The target is a bacterial glutaredoxin.

Target sequence: MSDVKERIEKILEEHKAVLFMKGTPSFPQCGFSMRASAILQELGADYFAVDVLEDPEIREGIKVFGNWPTIPQLYVNKELLGGSDILMEMFETGELKAALEA

Starting nanobody, numbered sequentially along the chain: QVQLQESGGGLVQAGGSLRLSCAASGSLESFIRLGWYRQAPGKQREFVAISIKGLIVYAGSVKGRFTISRDNAKNTVYLQMNSLEPEDTAVYYCNVRTPYYAYWGQGTQVTVSA

The two are predicted to dock like this:
């Protein structure tokens, strides 16, 4: 039984929008995480960032939890929207702003 | 390869309703996102509605009038369109996606007359 799943679920319950990323919004540690956090900052989104480099169990657990192979991962209302490339596409179409406001 | 077949389009008077269907050749549960998009003549394709399991998002112009839904047993995505306006005239496309691929239907024409 994976308690990391329960830890992830608790984070998603406590925050409407959660970005699992490498580093922090102030100090991103990879280009994909930097782009994802920059998009959210541009929209003025209220989100909680989880630095997976500080928590190896969450780093690997979030890939299984989301059935998504990479970091970053953005969750809104407990649902995975996607990683860096999908977030850029949704940002460009207005889908991301609409999803954050839902 | 996943094939999508849209149906249910046609000519309708303003204020009327249509239900679009999109039959998928594979299980809807294998996709992370299901969606409807539309393209009016001379305009870029725009999103109409997307469904991500428990999260449903609508474009502002259709919110309250359109409803996306699914029937997993029939592998079919629906768009119920109520209170149609001439500005809703477009070719409507079904889209489904995985982390790696997006699949599009051929589209169905919806024409709303004044």
């Amino acid at each position: 039984m994976s308690d990391v799943k329960e830890r992830i679920e608790k984070i998603l319950e406590e925050h409407k929008a959660v970005l699992f990323m490498k580093g922090t919004p102030s100090f991103p540690q990879c280009g994909f995480s930097m782009r994802a956090s920059a998009i959210l900052q541009e929209l003025g989104a209220d989100y909680f960032a989880v630095d997976v480099l500080e928590d190896p169990e969450i780093r690997e657990g979030i890939k299984v939890f989301g059935n998504w192979p990479t970091i970053p991962q953005l969750y809104v209302n407990k649902e995975l929207l996607g990683g860096s490339d999908i977030l850029m596409e949704m940002f460009e179409t207005g889908e991301l702003k609409a999803a954050l406001e839902a | 390869q996943v094939q999508l077949q849209e149906s249910g389009g046609g000519l309708v008077q303003a204020g009327g309703s249509l239900r679009l269907s999109c039959a998928a050749s594979g299980s809807l549960e294998s996709f992370i996102r299901l969606g409807w998009y539309r393209q009016a003549p001379g305009k870029q394709r725009e999103f109409v509605a997307i469904s991500i399991k428990g999260l449903i998002v609508y474009a502002g112009s259709v919110k309250g009038r359109f409803t996306i839904s699914r029937d997993n047993a029939k592998n079919t995505v629906y768009l119920q369109m109520n209170s149609l306006e001439p500005e809703d005239t477009a070719v409507y496309y079904c889209n489904v996606r995985t982390p790696y691929y997006a699949y599009w239907g051929q589209g169905t024409q919806v024409t709303v007359s004044a």

All structures and binding effects here are computed estimates that no experiment has tested.

## Position 53

What follows from changing the binder's Lys53 to Leu, in CDR2, where the lysine grazes the target's Glu79?

Computed binding falls sharply, and the variant has no reliable placement on the target. Leucine removes a positive charge beside an acidic residue, which may matter even with little direct contact.

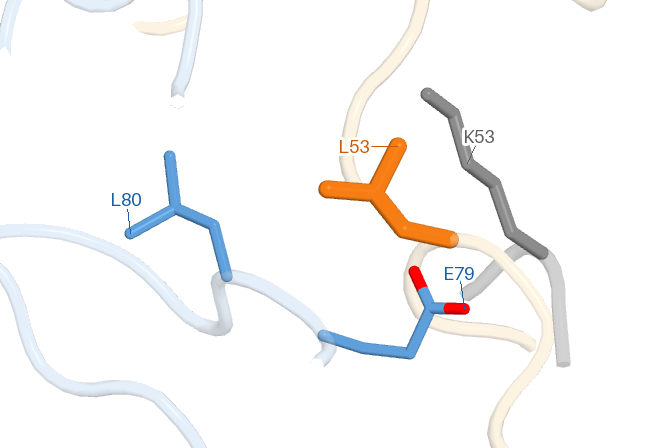
Lys53 to Leu near the target's Glu79 and Leu80, with the old side chain gray, the new one orange and target residues blue. Each close-up shows one of several predicted models, with close polar atoms joined by dashes; a bond that most other predictions lack is treated as absent in the text.

## Positions 53, 54 and 57

How does CDR2 take Lys53 to Arg, Gly54 to Tyr and Val57 to Tyr? Lys53 brushes the target's Glu79, the Gly54 backbone hydrogen-bonds to it, and Val57 rests on the target's helical Ala98 and Ala99.

The variant comes out far behind in the prediction, with an uncertain pose. Two added rings could crowd a close fit, but no single replacement can be blamed.

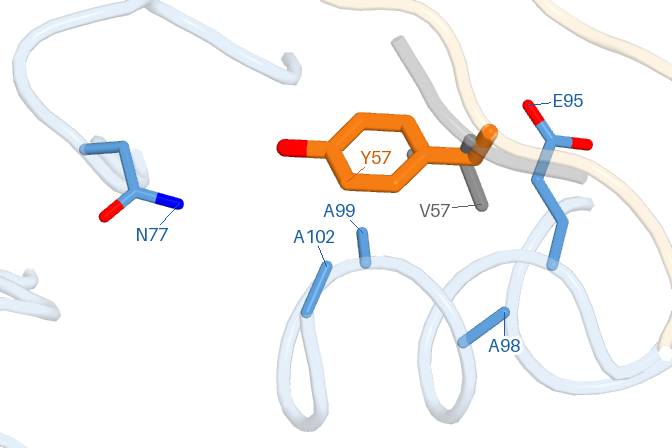
Val57 to Tyr, with the target's Glu95, Ala98 and Ala99.

## Position 33

What does Arg33 to Met do in CDR1, where the arginine lightly contacts the target's Ile86, Met90 and Glu95?

The predicted effect is strongly negative, and no trustworthy complex emerges. Methionine could suit the two nonpolar neighbors, so the likelier problem is the loss of positive charge near Glu95.

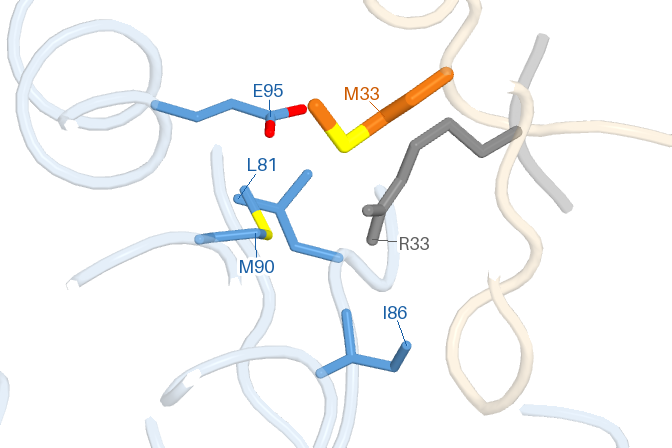
Arg33 to Met, with the target's Ile86, Met90 and Glu95.

## Positions 32, 33 and 53

What about Ile32 to Asn, Arg33 to Ile and Lys53 to Gly? The binder's Ile32 lies against the target's Trp68, while Arg33 sits at the edge of Ile86, Met90 and Glu95, and Lys53 near Glu79.

This variant is inferior by the score, and its placement is unresolved. It gives up a nonpolar partner for the tryptophan and two positive charges, any of which could contribute.

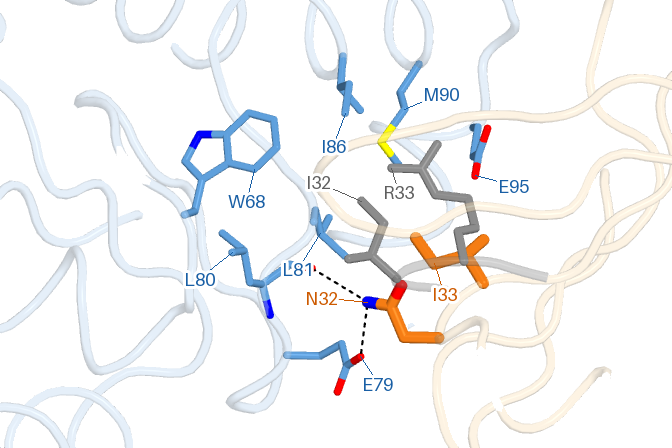
Arg33 to Ile and Ile32 to Asn, with the target's Trp68, Ile86, Met90 and Glu95.

## Position 100

How does Tyr100 to Trp fare in CDR3, where the tyrosine leans on Pro69 in a target loop?

It is expected to be a weaker binder and lacks a dependable pose. Both rings can stack on proline, but the larger indole may fit this spot less easily.

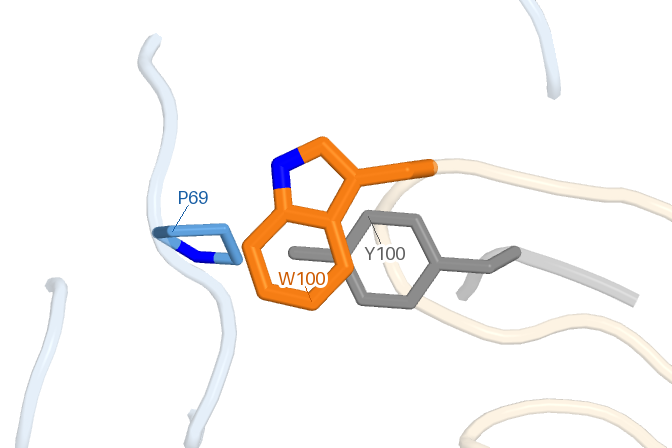
Tyr100 to Trp beside the target's Pro69.

## Positions 33, 55 and 58

What comes of Arg33 to Lys, Leu55 to Lys and Tyr58 to Lys? Arg33 lightly meets the target's Ile86, Met90 and Glu95, Leu55 lies against Glu79, and Tyr58 grazes Ala98.

Computed binding goes down, and the new contacts cannot be assigned. Although the site is rich in glutamate, adding positive charge is apparently not enough; side-chain shape may count too.

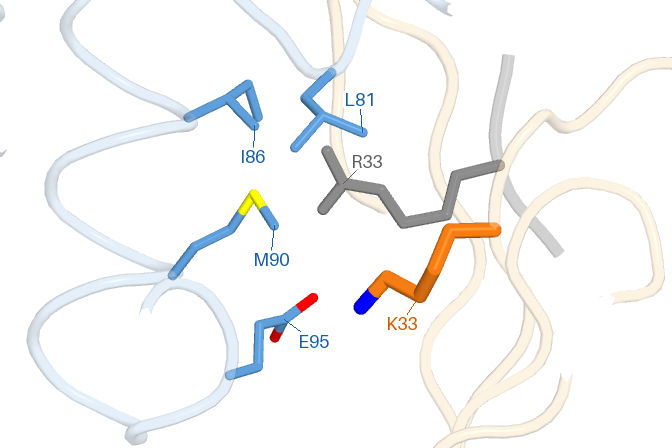
Arg33 to Lys, with the target's Ile86, Met90 and Glu95.

## Positions 54, 58 and 97

What is the effect of Gly54 to Pro, Tyr58 to Leu and Arg97 to Gln? Gly54 makes a backbone hydrogen bond to the target's Glu79, Tyr58 skims Ala98, and Arg97 in CDR3 forms a salt bridge with Glu89.

The variant is far inferior by the score, with no clear binding arrangement. Proline constrains the backbone and has no amide hydrogen to donate, while glutamine cannot form a salt bridge. Either could be costly.

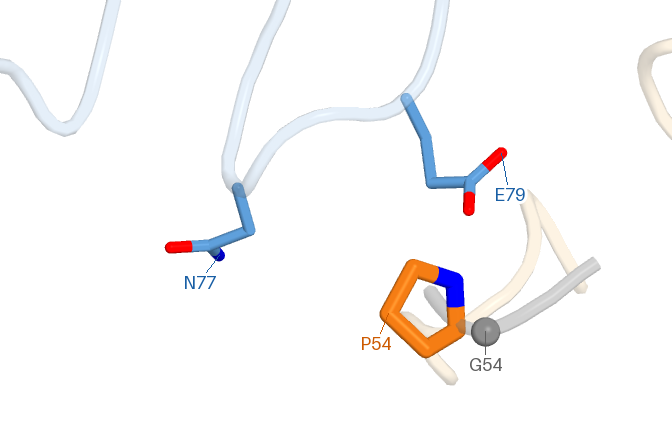
Gly54 to Pro, with the target's Asn77 and Glu79.

## Positions 33, 54 and 99

Where do Arg33 to Ile, Gly54 to Lys and Pro99 to Glu lead? Arg33 borders the target's Ile86, Met90 and Glu95, Gly54 bonds to Glu79 through its backbone, and Pro99 in CDR3 rests on Trp68.

They leave the variant far behind in the prediction, without a credible pose. Losing Arg33 is a plausible cause, given the methionine result, though the other replacements may share in it.

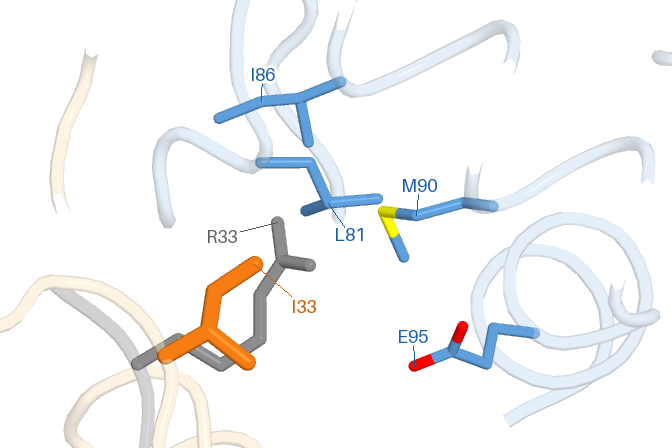
Arg33 to Ile, with the target's Leu81, Ile86, Met90 and Glu95.

## Position 56

What happens with Ile56 to Met, at a CDR2 position that has no consistent contact with the target?

Computed binding goes up by a large margin, and this variant becomes the incumbent. Met56 only grazes the target's Ala102, but the binder's framework Phe47 gains contact with Ala98, and Leu55 with Val76. The benefit may be indirect, with an unbranched side chain letting CDR2 settle more closely.

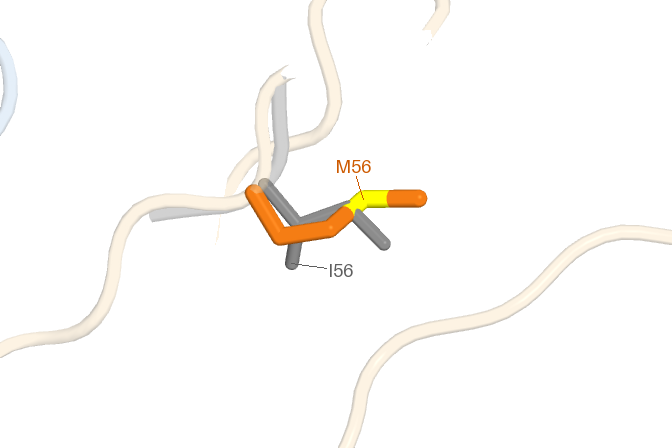
Ile56 to Met, with no target residue close enough to be drawn.

## Positions 55, 57 and 99

With Met56 in place, what do Leu55 to Arg, Val57 to Leu and Pro99 to Asp bring? Leu55 covers the target's Val76 and Glu79, Val57 meets Ala98 and Ala99, and Pro99 lies on Trp68.

The predicted effect is heavily negative, and the pose is uncertain. Two nonpolar contact residues become charged and a third grows, so poorer packing is a reasonable guess.

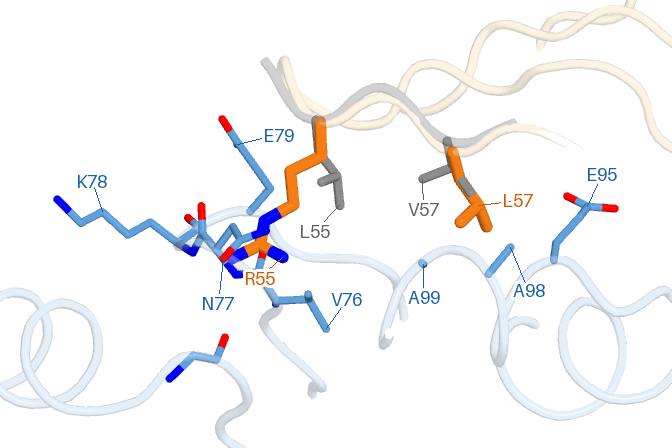
Leu55 to Arg and Val57 to Leu, laid onto the earlier design's pose, with the target's Val76, Glu79, Ala98 and Ala99.

## Positions 53, 56 and 100

How do Lys53 to His, Met56 to Ile and Tyr100 to Met compare with the incumbent? The outgoing residues lightly touch the target's Glu79, Ala102 and Pro69, respectively.

A much weaker binder is expected. His53 still skims Glu79, but Ile56 and Met100 make no lasting target contact. Undoing the favorable replacement at 56 probably accounts for some of the drop, and losing the lysine's charge may add to it.

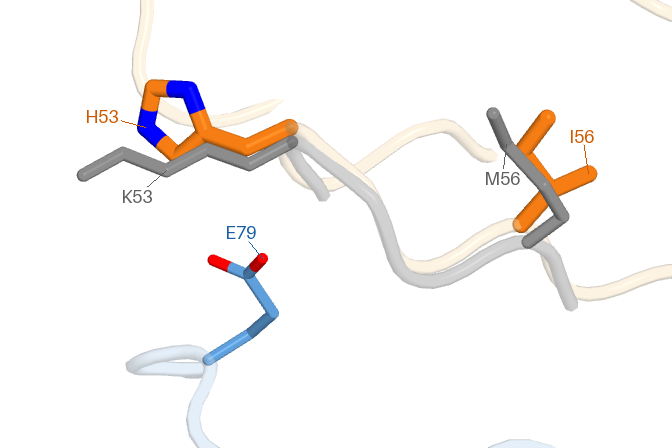
Lys53 to His and Met56 to Ile, with the target's Glu79.

## Position 52

What does Ile52 to Val do in CDR2, where the isoleucine sits against Leu81 on a target strand?

Computed binding is about unchanged, so the incumbent stays. Val52 keeps the Leu81 contact, and the binder's Phe47 picks up the target's Gly94. Isoleucine's extra carbon seems dispensable.

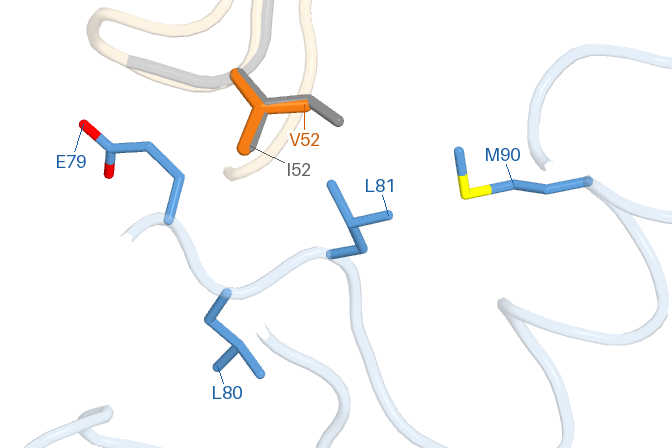
Ile52 to Val, with the target's Glu79, Leu80, Leu81 and Met90.

## Positions 33, 54 and 99 again

What results from Arg33 to Glu, Gly54 to Asp and Pro99 to Tyr? In the incumbent, Arg33 forms a salt bridge with the target's Glu95, the Gly54 backbone bonds to Glu79, and Pro99 contacts Trp68.

By the score the variant is greatly inferior, and it cannot be placed with confidence. Reversing the charge at 33 would turn attraction to Glu95 into repulsion, a likely though not isolated cause.

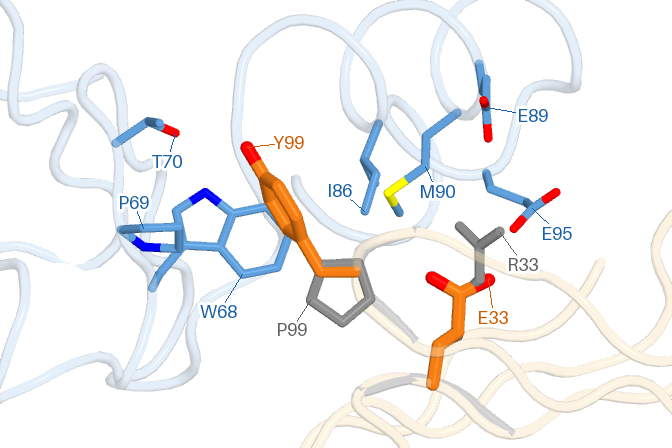
Arg33 to Glu and Pro99 to Tyr, laid onto the earlier design's pose, with the target's Trp68, Pro69 and Glu95.

## Position 55

How does Leu55 to Phe turn out, given that the leucine lies across the target's Val76 and Glu79?

It comes out behind in the prediction. Phe55 keeps both contacts and also reaches the target's Asn77 and Ala102, so the contacts do not explain the loss. Touching more residues need not mean fitting better.

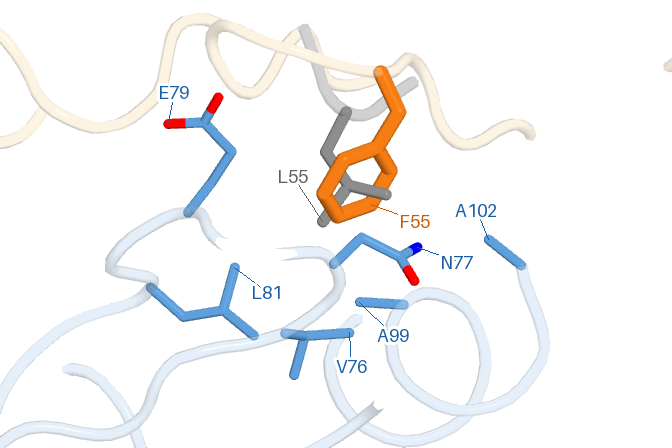
Leu55 to Phe, with the target's Val76, Asn77, Glu79 and Ala102.

## Position 58

What about Tyr58 to Asn, where the binder's ring just reaches the target's Ala98?

The predicted effect is roughly neutral, and the incumbent is kept. Asn58 makes the same faint contact, suggesting that the ring contributes little.

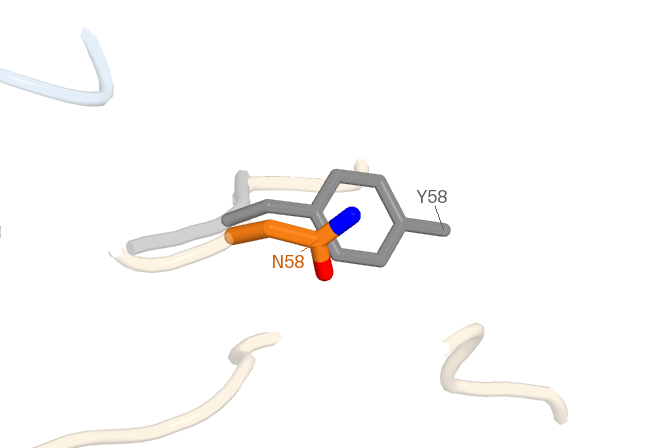
Tyr58 to Asn, with no target residue near enough to be drawn.

## Positions 52, 53 and 97

What follows from Ile52 to Arg, Lys53 to Leu and Arg97 to Tyr? Ile52 contacts the target's Leu81, Lys53 brushes Glu79, and Arg97 lies along Ile86 while pairing with Glu89.

Computed binding drops steeply, leaving no reliable pose. The variant puts a charge against leucine, removes a salt bridge and repeats a replacement at 53 that fared badly alone. All three may contribute.

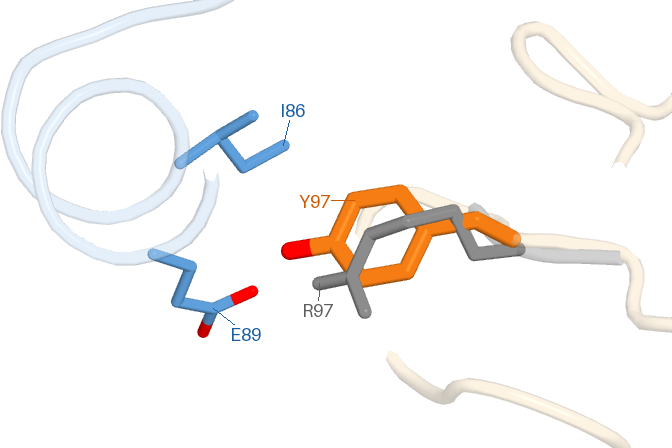
Arg97 to Tyr, laid onto the earlier design's pose, with the target's Ile86 and Glu89.

## Positions 33, 55 and 58 again

How does the binder take Arg33 to Leu, Leu55 to Met and Tyr58 to Phe? Arg33 pairs with the target's Glu95, Leu55 meets Val76 and Glu79, and Tyr58 skims Ala98.

The variant is expected to bind far more weakly, and its position on the target is unclear. The replacements at 55 and 58 are conservative, making the lost salt bridge the leading suspect.

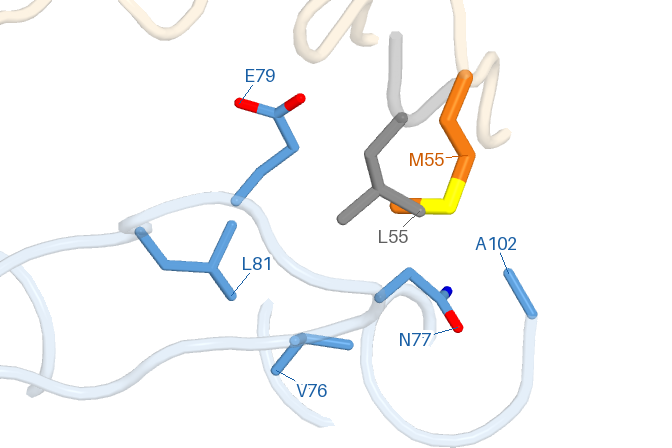
Leu55 to Met, with the target's Val76, Asn77 and Glu79.

## Positions 52, 54 and 102

What do Ile52 to Val, Gly54 to Glu and the binder's Ala102 to Lys do together? Ile52 rests on the target's Leu81, Gly54 hydrogen-bonds to Glu79 through its backbone, and Ala102 in CDR3 has no regular target contact.

The variant is superior by the score and becomes the incumbent, carrying all three forward. Val52 and Glu54 preserve the old contacts, Lys102 just reaches the target's Glu89, and the binder's Phe47 gains Gly94. Since Val52 was neutral alone, the gain may come from 54, 102 or the combination. Lysine could complement Glu89, and a backbone bond can survive a new side chain.

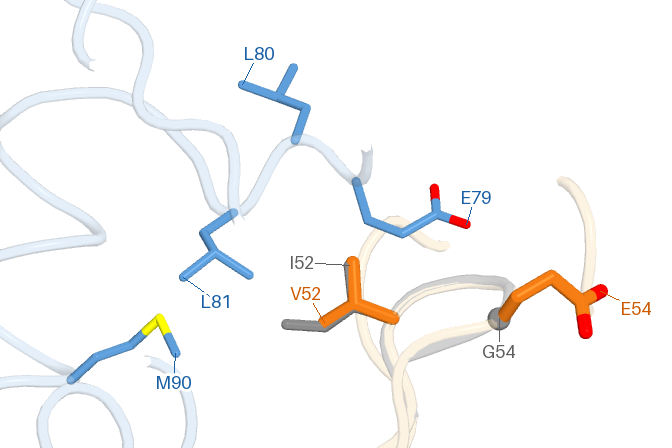
Ile52 to Val and Gly54 to Glu, with the target's Glu79, Leu80 and Leu81.

## Position 99

What does Pro99 to Gln do in CDR3, where the proline sits against the target's Trp68?

The predicted effect is positive, and the replacement is kept. Gln99 lies against both Trp68 and Pro69 of the target, so a longer, flexible, uncharged side chain may cover this loop more fully.

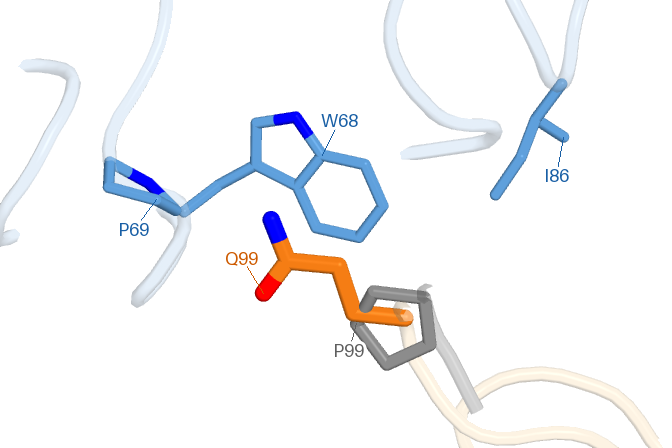
Pro99 to Gln, with the target's Trp68, Pro69 and Ile86.

## The resulting design

The best design overall combines Ile52 to Val, Gly54 to Glu, Ile56 to Met, Pro99 to Gln and Ala102 to Lys. It comes out far ahead of the start in the prediction, with a confidently modeled interface.

Final sequence: QVQLQESGGGLVQAGGSLRLSCAASGSLESFIRLGWYRQAPGKQREFVAISVKELMVYAGSVKGRFTISRDNAKNTVYLQMNSLEPEDTAVYYCNVRTQYYKYWGQGTQVTVSA

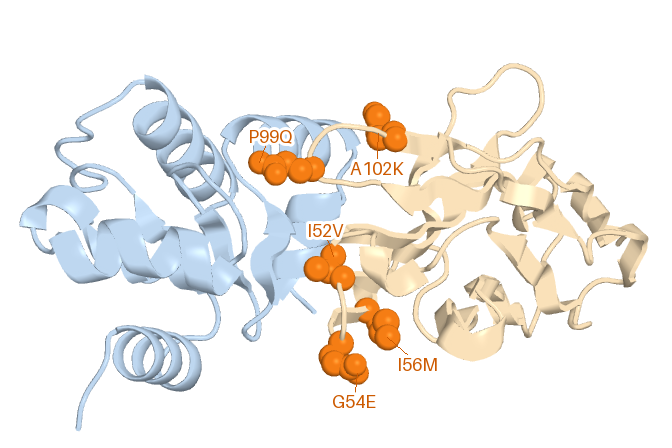
The final complex, with the target pale blue, the binder pale orange and the side chains that differ from the start as orange spheres.

## What this target wants

The predictions favor positive residues facing the target's glutamates: Arg33 for Glu95, Arg97 for Glu89 and Lys53 beside Glu79. Every variant replacing one of these falls behind, though only 33 and 53 are changed alone. The framework also contributes, with Tyr37 hydrogen-bonding to Glu95 and Phe47 lying against Glu95 and Ala98.

In CDR2, the modeled interface favors modest aliphatic side chains: Val or Ile at 52 against the target's Leu81, Leu55 against Val76, Asn77 and Glu79, and Val57 over Ala98 and Ala99. Position 54 supplies a backbone hydrogen bond to Glu79 as either Gly or Glu. Met56 gives the largest predicted gain despite little direct contact, while 58 accepts Tyr or Asn.

At the target's Trp68 and Pro69 loop, the predictions favor Ile32 and Gln99. They argue against larger aromatic residues at 55 and 100 and against removing the positive charges. Acidic residues at 99 and proline at 54 also look unpromising, although they appear only alongside other replacements.